# Designing a minibinder for a TetR family regulator

The target is a TetR family transcriptional regulator from Pseudomonadota.

Target sequence: MVKNRTRKEETRRNMLDAASRGFRENGFAGVGVDGIAKAANATSGAFYAHFGSKDGAFRAALDLGLDEVIDGVPRFQRDYGDGWTDAFIEYYLGRAHRDDLACGCAMTSLSPEMTRADAQTRALYDRKMQTIATLIAKGLPQFGTQQQRAKAWAFLGILIGGLTMARALSDDSAIDDVSVAIKAAAAGLLKA

Starting binder sequence: RRSSLEKVAASFVEDFKEKGASEKEVKELEEALAKAIEEFYKRGGRDPWAMQEAMFRIYRAFQ

Predicted complex (target, then binder):
Amino acid sequence: MVKNRTRKEETRRNMLDAASRGFRENGFAGVGVDGIAKAANATSGAFYAHFGSKDGAFRAALDLGLDEVIDGVPRFQRDYGDGWTDAFIEYYLGRAHRDDLACGCAMTSLSPEMTRADAQTRALYDRKMQTIATLIAKGLPQFGTQQQRAKAWAFLGILIGGLTMARALSDDSAIDDVSVAIKAAAAGLLKA
Amino acid sequence: RRSSLEKVAASFVEDFKEKGASEKEVKELEEALAKAIEEFYKRGGRDPWAMQEAMFRIYRAFQ
């Protein structure tokens, strides 16, 4: 079934997609309004009409990116059943994800920006990350309810930290060592 | 943007080759990933993280 969209909705989404890629790849400070608008074949005026400010666009990009994870976690759980955590670890710390900053997971790319973000953006991050942790916890039936939540946060921390380090290192041998060690730590965390 | 997803696909293919995949298996994976990328752009190129996940799903089916 083909969905019809207005030209205005399409322009907003194009700018949002461009902003999302830019912020993940270059950080908040490395992205300009004019560049986002140009990438979407739009004007800076249209940008401000849709987002209000660069901060507004960043908040929209964060919302979109964390919603991708909110959708993705249950999809992994449905698709891989009892093996979903192993599949998620393999994906998250895999070479393809490591090599793609622009389209990679917003959790790793955008979390470091939160210490410099405004209160509204940080509140959004808090709510979305707690939702993601809850969804992960629901997929850990081997643990009691309180333990599930603690395990979910630790799991997120291990994956985000591991991917961050693997992307930051330039020595292939060191990257392999980190990837192997962090995959083992993540898998070990979730053993009952 | 299209170049980025093609690079992601190439990374999966390189990993498959390193694990000892045959030329036939590599060609089949390349075709499956290329088809998935084409379909993504037909839908307007939305949800790039979901697209990477879809490529991972395809790759894992070849394991």

All structures and binding outcomes here are computed predictions, not measurements.

## The binder's third helix

Problem: What happens when the binder's Glu53 is mutated to His?

Solution: Predicted binding is stronger, and His53 is kept. Glutamate formed a salt bridge with the target's Arg75 but lay near its negative Asp79. Histidine hydrogen-bonds to Arg75, stays against Phe76 and adds Gly72 and Tyr91, so it probably relieves repulsion while suiting the aromatic surroundings.

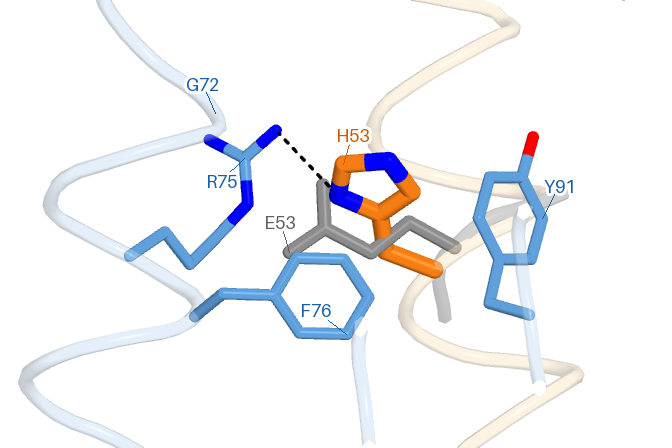
Glu53 to His, with the old side chain gray, the new one orange, and the target's Gly72, Arg75, Phe76 and Tyr91 blue. Only one of the repeated predictions is pictured each time, with dashes for its possible hydrogen bonds; the description keeps to bonds found in a majority of the models.

Problem: How does Arg57 to Lys compare with the best design so far?

Solution: Predicted binding is about the same, so Arg57 stays. Either positive side chain forms a salt bridge with the target's Asp79.

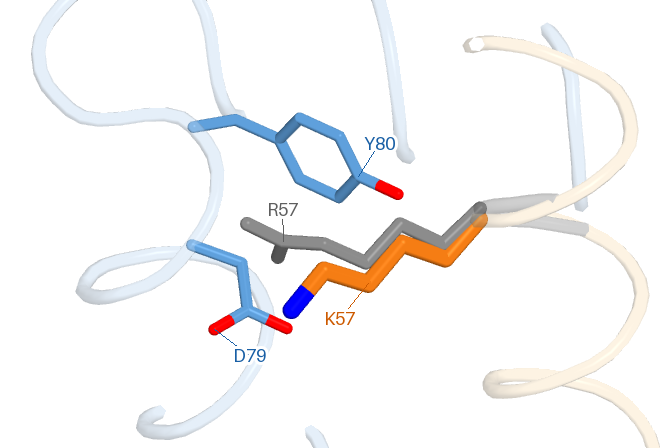
Arg57 to Lys, beside the target's Asp79 and Tyr80.

Problem: What does Trp49 to His do?

Solution: It is predicted to improve binding and is carried forward. Tryptophan touched the target's Glu68, Val69, Phe88, Gly104 and Cys105 and hydrogen-bonded to Tyr91, whereas histidine touches only Glu68. The contacts do not explain the gain.

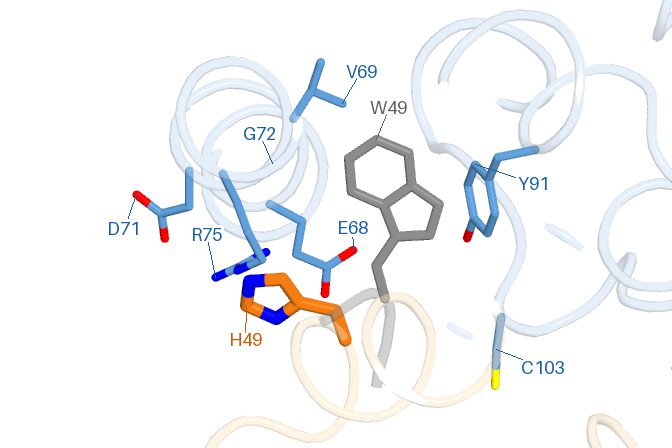
Trp49 to His, near the target's Glu68, Val69 and Tyr91.

## Both helices around the target's Tyr91

Problem: What follows from Val8 to Arg in the first helix?

Solution: The predicted effect is positive, and Arg8 is retained. Valine only grazed the target's Ala96 and Asp100. Arginine forms a salt bridge with Asp100, lies against His97 and hydrogen-bonds to Tyr91 and the Cys103 backbone. Its length and charge appear to suit these polar partners.

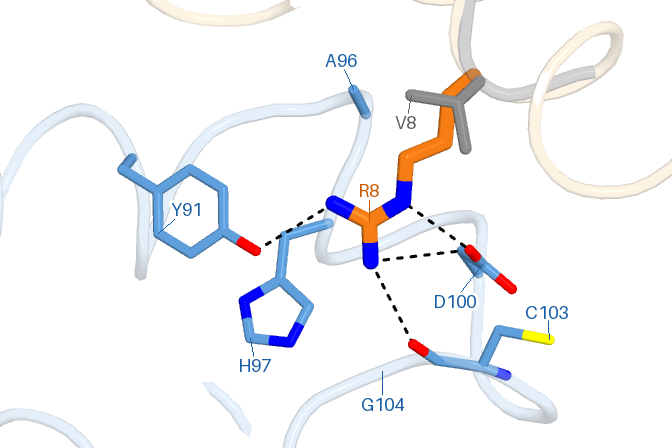
Val8 to Arg, among the target's Tyr91, His97, Asp100 and Cys103.

Problem: How do His53 to Asn and Phe56 to Asn fare together?

Solution: The variant is expected to be a far weaker binder and is dropped. Both original rings rested against the target's Phe76 and Tyr91, and with two small amides the binder cannot be placed reliably. This step cannot apportion the loss.

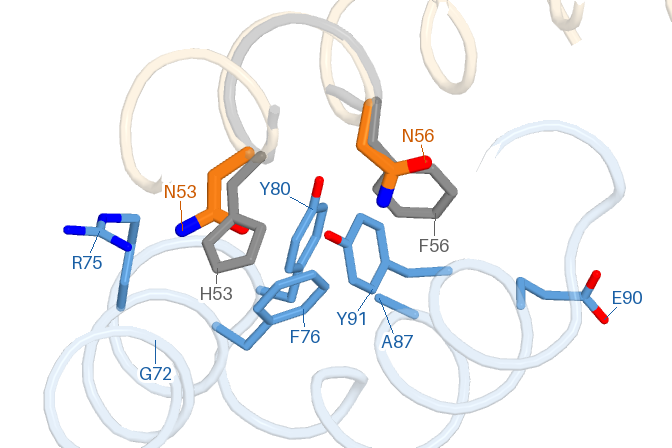
His53 to Asn and Phe56 to Asn, overlaid on the earlier pose near the target's Arg75, Phe76 and Tyr91.

## Around the target's Arg95

Problem: What comes of combining Ser11 to Ile with Asp15 to Glu?

Solution: The pair is predicted to strengthen binding, and both are kept. Serine touched the target's Ala96 and hydrogen-bonded to Asp99; isoleucine trades that bond for contact across Arg95, Ala96 and Asp99. Glu15 rests against Arg95, which aspartate scarcely reached, and the binder's Glu14 gains a salt bridge there. Fuller coverage may help, but neither mutation can be credited alone.

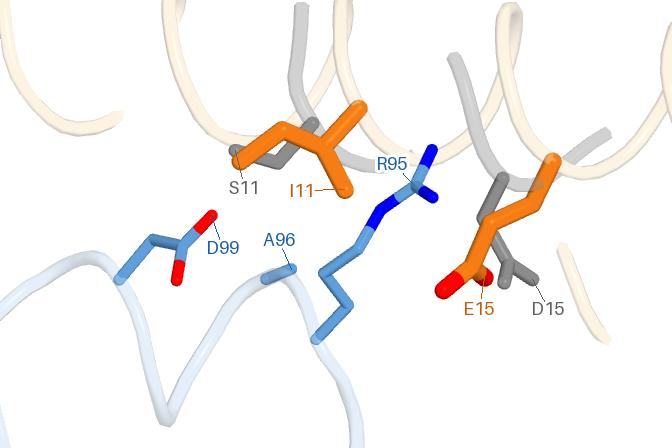
Ser11 to Ile and Asp15 to Glu, facing the target's Arg95, Ala96 and Asp99.

Problem: What is the effect of Glu18 to Ile?

Solution: Predicted binding hardly changes, and Glu18 remains. Isoleucine loses the salt bridge to the target's Arg95 and finds no steady partner, suggesting that this bridge is dispensable.

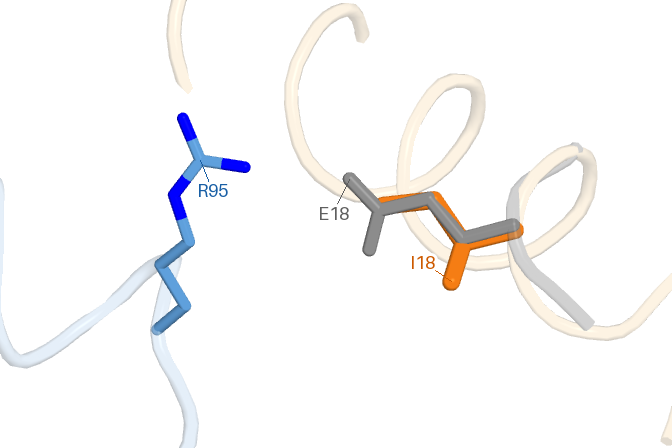
Glu18 to Ile, with the target's Arg95.

## The aromatic patch and the first helix

Problem: What does Phe56 to Asn do alone?

Solution: It is predicted to impair binding severely and is discarded. Phenylalanine nestled among the target's Phe76, Ala87, Glu90 and Tyr91, while the variant has no dependable bound position. A small polar group probably cannot fill this largely hydrophobic patch.

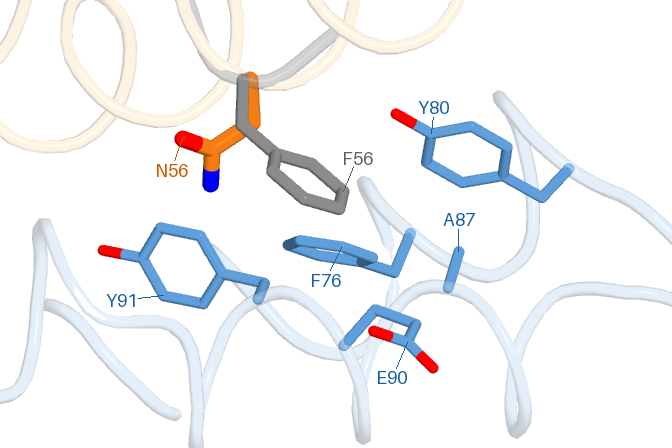
Phe56 to Asn, overlaid on the earlier pose among the target's Phe76, Ala87, Glu90 and Tyr91.

Problem: How does Phe12 to Met turn out?

Solution: The predicted effect is neutral, so Phe12 stays. Both hydrophobic side chains touch the target's Ala96, a contact that apparently needs no ring.

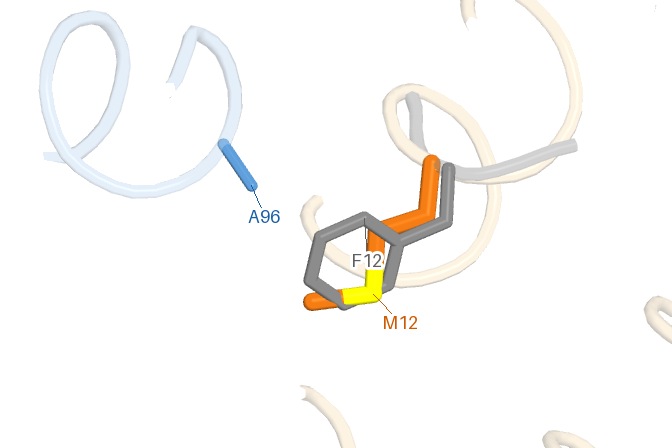
Phe12 to Met, next to the target's Ala96.

Problem: What if Glu18 is mutated to Lys, reversing its charge?

Solution: Binding is expected to be similar, and the mutation is not adopted. The salt bridge with the target's Arg95 becomes a meeting of like charges, and the binder's Glu14 and Glu15 lose close contact with that arginine. Position 18 again seems to contribute little.

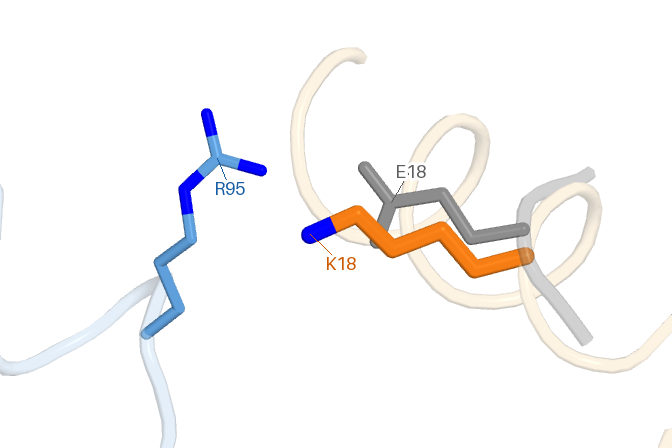
Glu18 to Lys, beside the target's Arg95.

Problem: What results from Phe56 to Trp?

Solution: Predicted binding is weaker, so Phe56 stays. Tryptophan gains the target's Tyr80 but loses Phe76, and the binder's Arg8 and His53 lose their hold on Tyr91. The larger ring may push its neighbors out of place.

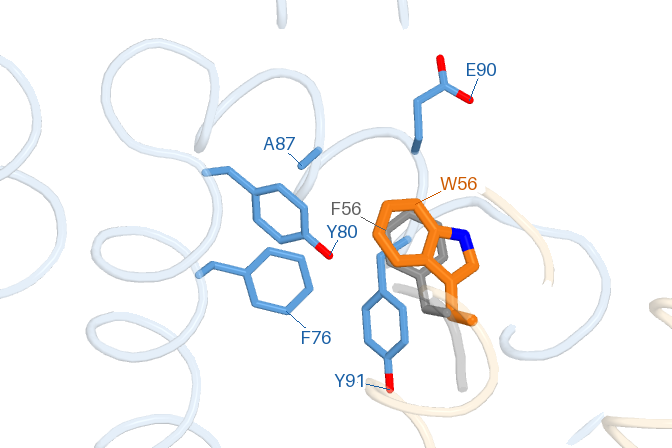
Phe56 to Trp, among the target's Phe76, Tyr80 and Tyr91.

## The target's Glu68, Tyr80 and Asp100

Problem: Where does His49 to Gln lead?

Solution: Predicted binding is essentially unchanged, and His49 remains. Glutamine also rests against the target's Glu68 and adds a hydrogen bond to its backbone, without evident benefit.

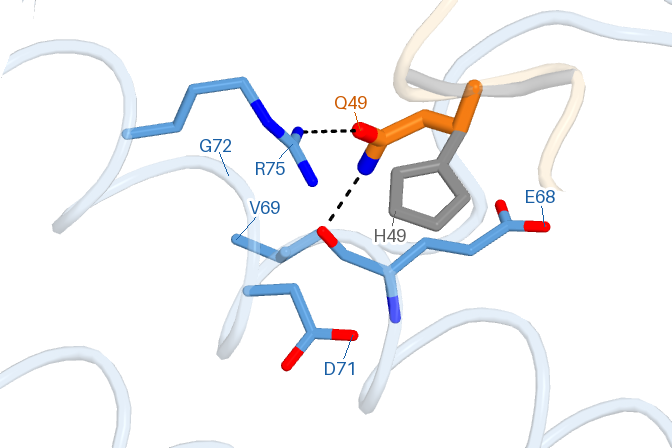
His49 to Gln, beside the target's Glu68.

Problem: How does Arg8 to Gln perform alongside Arg60 to Lys?

Solution: The combination is predicted to weaken binding and is set aside. Gln8 only brushes the target's Ala96, losing arginine's salt bridge and hydrogen bonds. Lys60 hardly reaches Tyr80, where arginine contacted both Tyr80 and Ala87. Either loss could contribute.

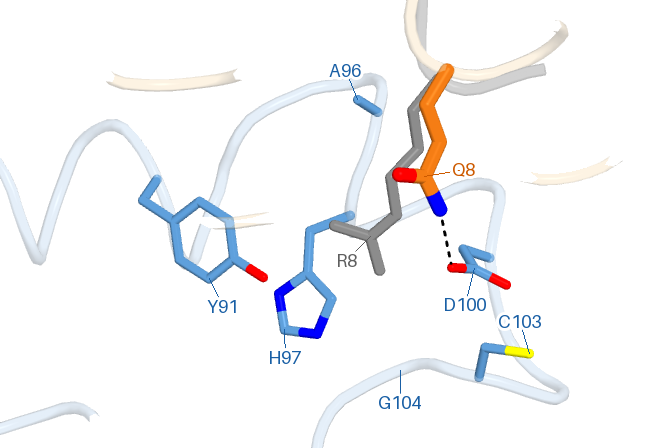
Arg8 to Gln, near the target's Tyr91, Ala96, Asp100 and Cys103.

Problem: What about Arg8 to Leu?

Solution: The predicted effect is strongly negative, so Arg8 stays. Leucine touches the target's Ala96 but cannot replace the polar bonds to Tyr91, Asp100 and Cys103. The binder's Ser4 also lets go of Asp100 and Cys103, possibly compounding the loss.

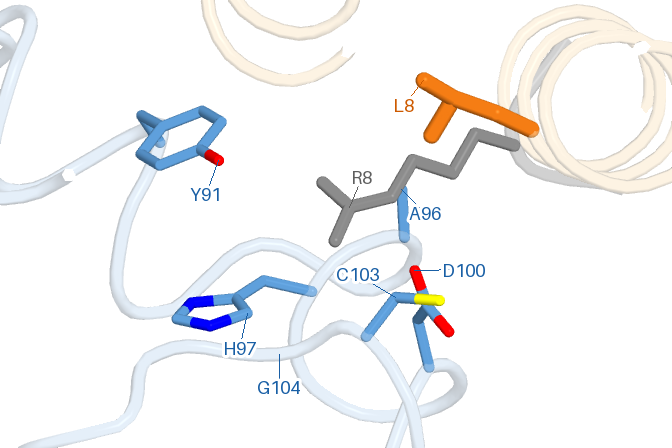
Arg8 to Leu, near the target's Tyr91, Ala96, Asp100 and Cys103.

## Across both binding helices

Problem: What happens with Glu15 to Pro plus Arg60 to Tyr?

Solution: Predicted binding is much weaker, and neither is kept. Pro15 nearly loses glutamate's contact with the target's Arg95, while Tyr60 retains Tyr80 and Ala87 and adds Glu90. Proline may distort the first helix, where Ser4 loses its contacts, but the two effects are not separated.

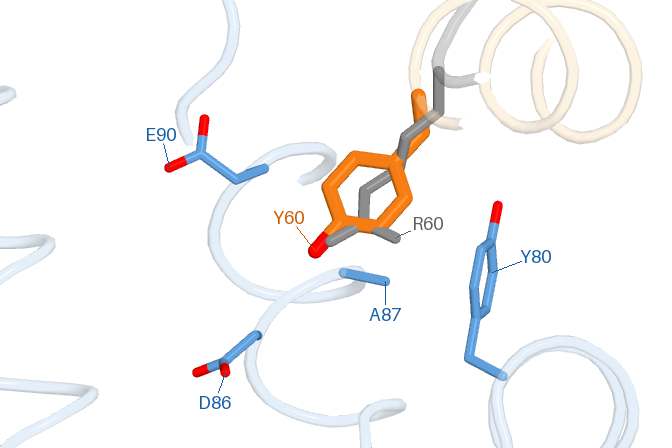
Arg60 to Tyr, beside the target's Tyr80, Ala87 and Glu90.

Problem: How do Ile11 to Gln and Phe56 to Leu behave together?

Solution: They are predicted to impair binding greatly and are dropped. No trustworthy complex emerges. Ile11 covered the target's Arg95, Ala96 and Asp99, and Phe56 sat against Phe76 and Tyr91; a more polar residue at the former or a missing ring at the latter could be responsible.

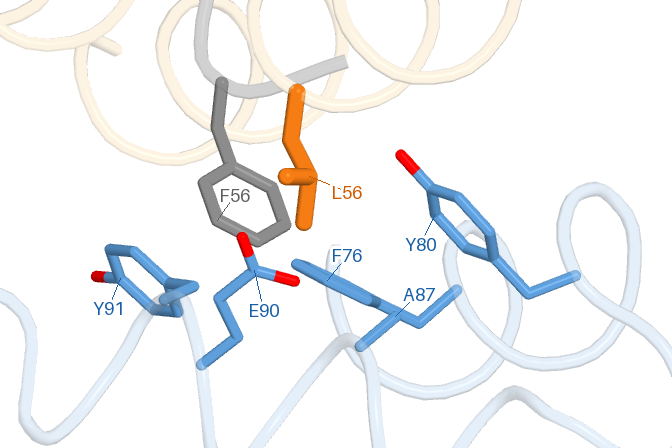
Phe56 to Leu, among the target's Phe76, Ala87, Glu90 and Tyr91.

Problem: What does Arg8 to Ala do?

Solution: This variant is expected to be a weaker binder, so Arg8 is retained. Alanine just grazes the target's Ala96 and loses all of arginine's polar bonds. The binder's Gln52 shifts its hydrogen bond from the Cys103 backbone to Asp100, apparently without compensating.

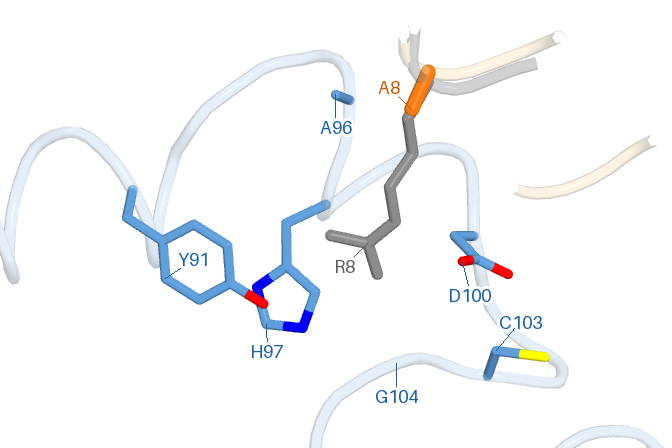
Arg8 to Ala, near the target's Tyr91, Ala96, Asp100 and Cys103.

## What this target wants from a binder

The best design overall combines Val8 to Arg, Ser11 to Ile, Asp15 to Glu, Trp49 to His and Glu53 to His. It is expected to be a far stronger binder than the starting design.

Final binder sequence: RRSSLEKRAAIFVEEFKEKGASEKEVKELEEALAKAIEEFYKRGGRDPHAMQHAMFRIYRAFQ

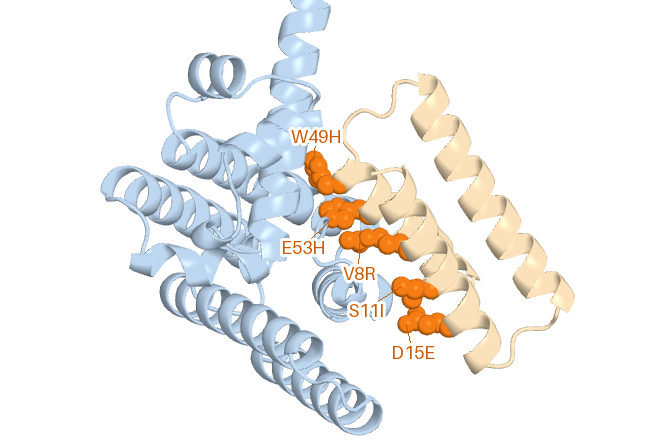
The final complex, with the target pale blue, the binder pale orange and the mutated side chains as orange spheres.

The predictions favor two anchors on the binder. Position 8 needs a long, positive hydrogen-bond donor, arginine, to reach the target's Tyr91, Asp100 and Cys103. Position 56 needs a ring of phenylalanine's size against the target's Phe76, Ala87, Glu90 and Tyr91.

Around these, they favor histidine over glutamate at 53, a medium-sized polar residue over tryptophan at 49, and Ile11 with Glu15, as a pair, beside the target's Arg95. Position 57 accepts either arginine or lysine opposite the target's Asp79, position 12 accepts phenylalanine or methionine, and position 18 tolerates even charge reversal.

They argue against short or uncharged side chains at 8, and against asparagine or tryptophan at 56. Proline at 15, glutamine at 11, asparagine at 53, leucine at 56 and replacements for Arg60 warrant caution, although each appeared only alongside another mutation.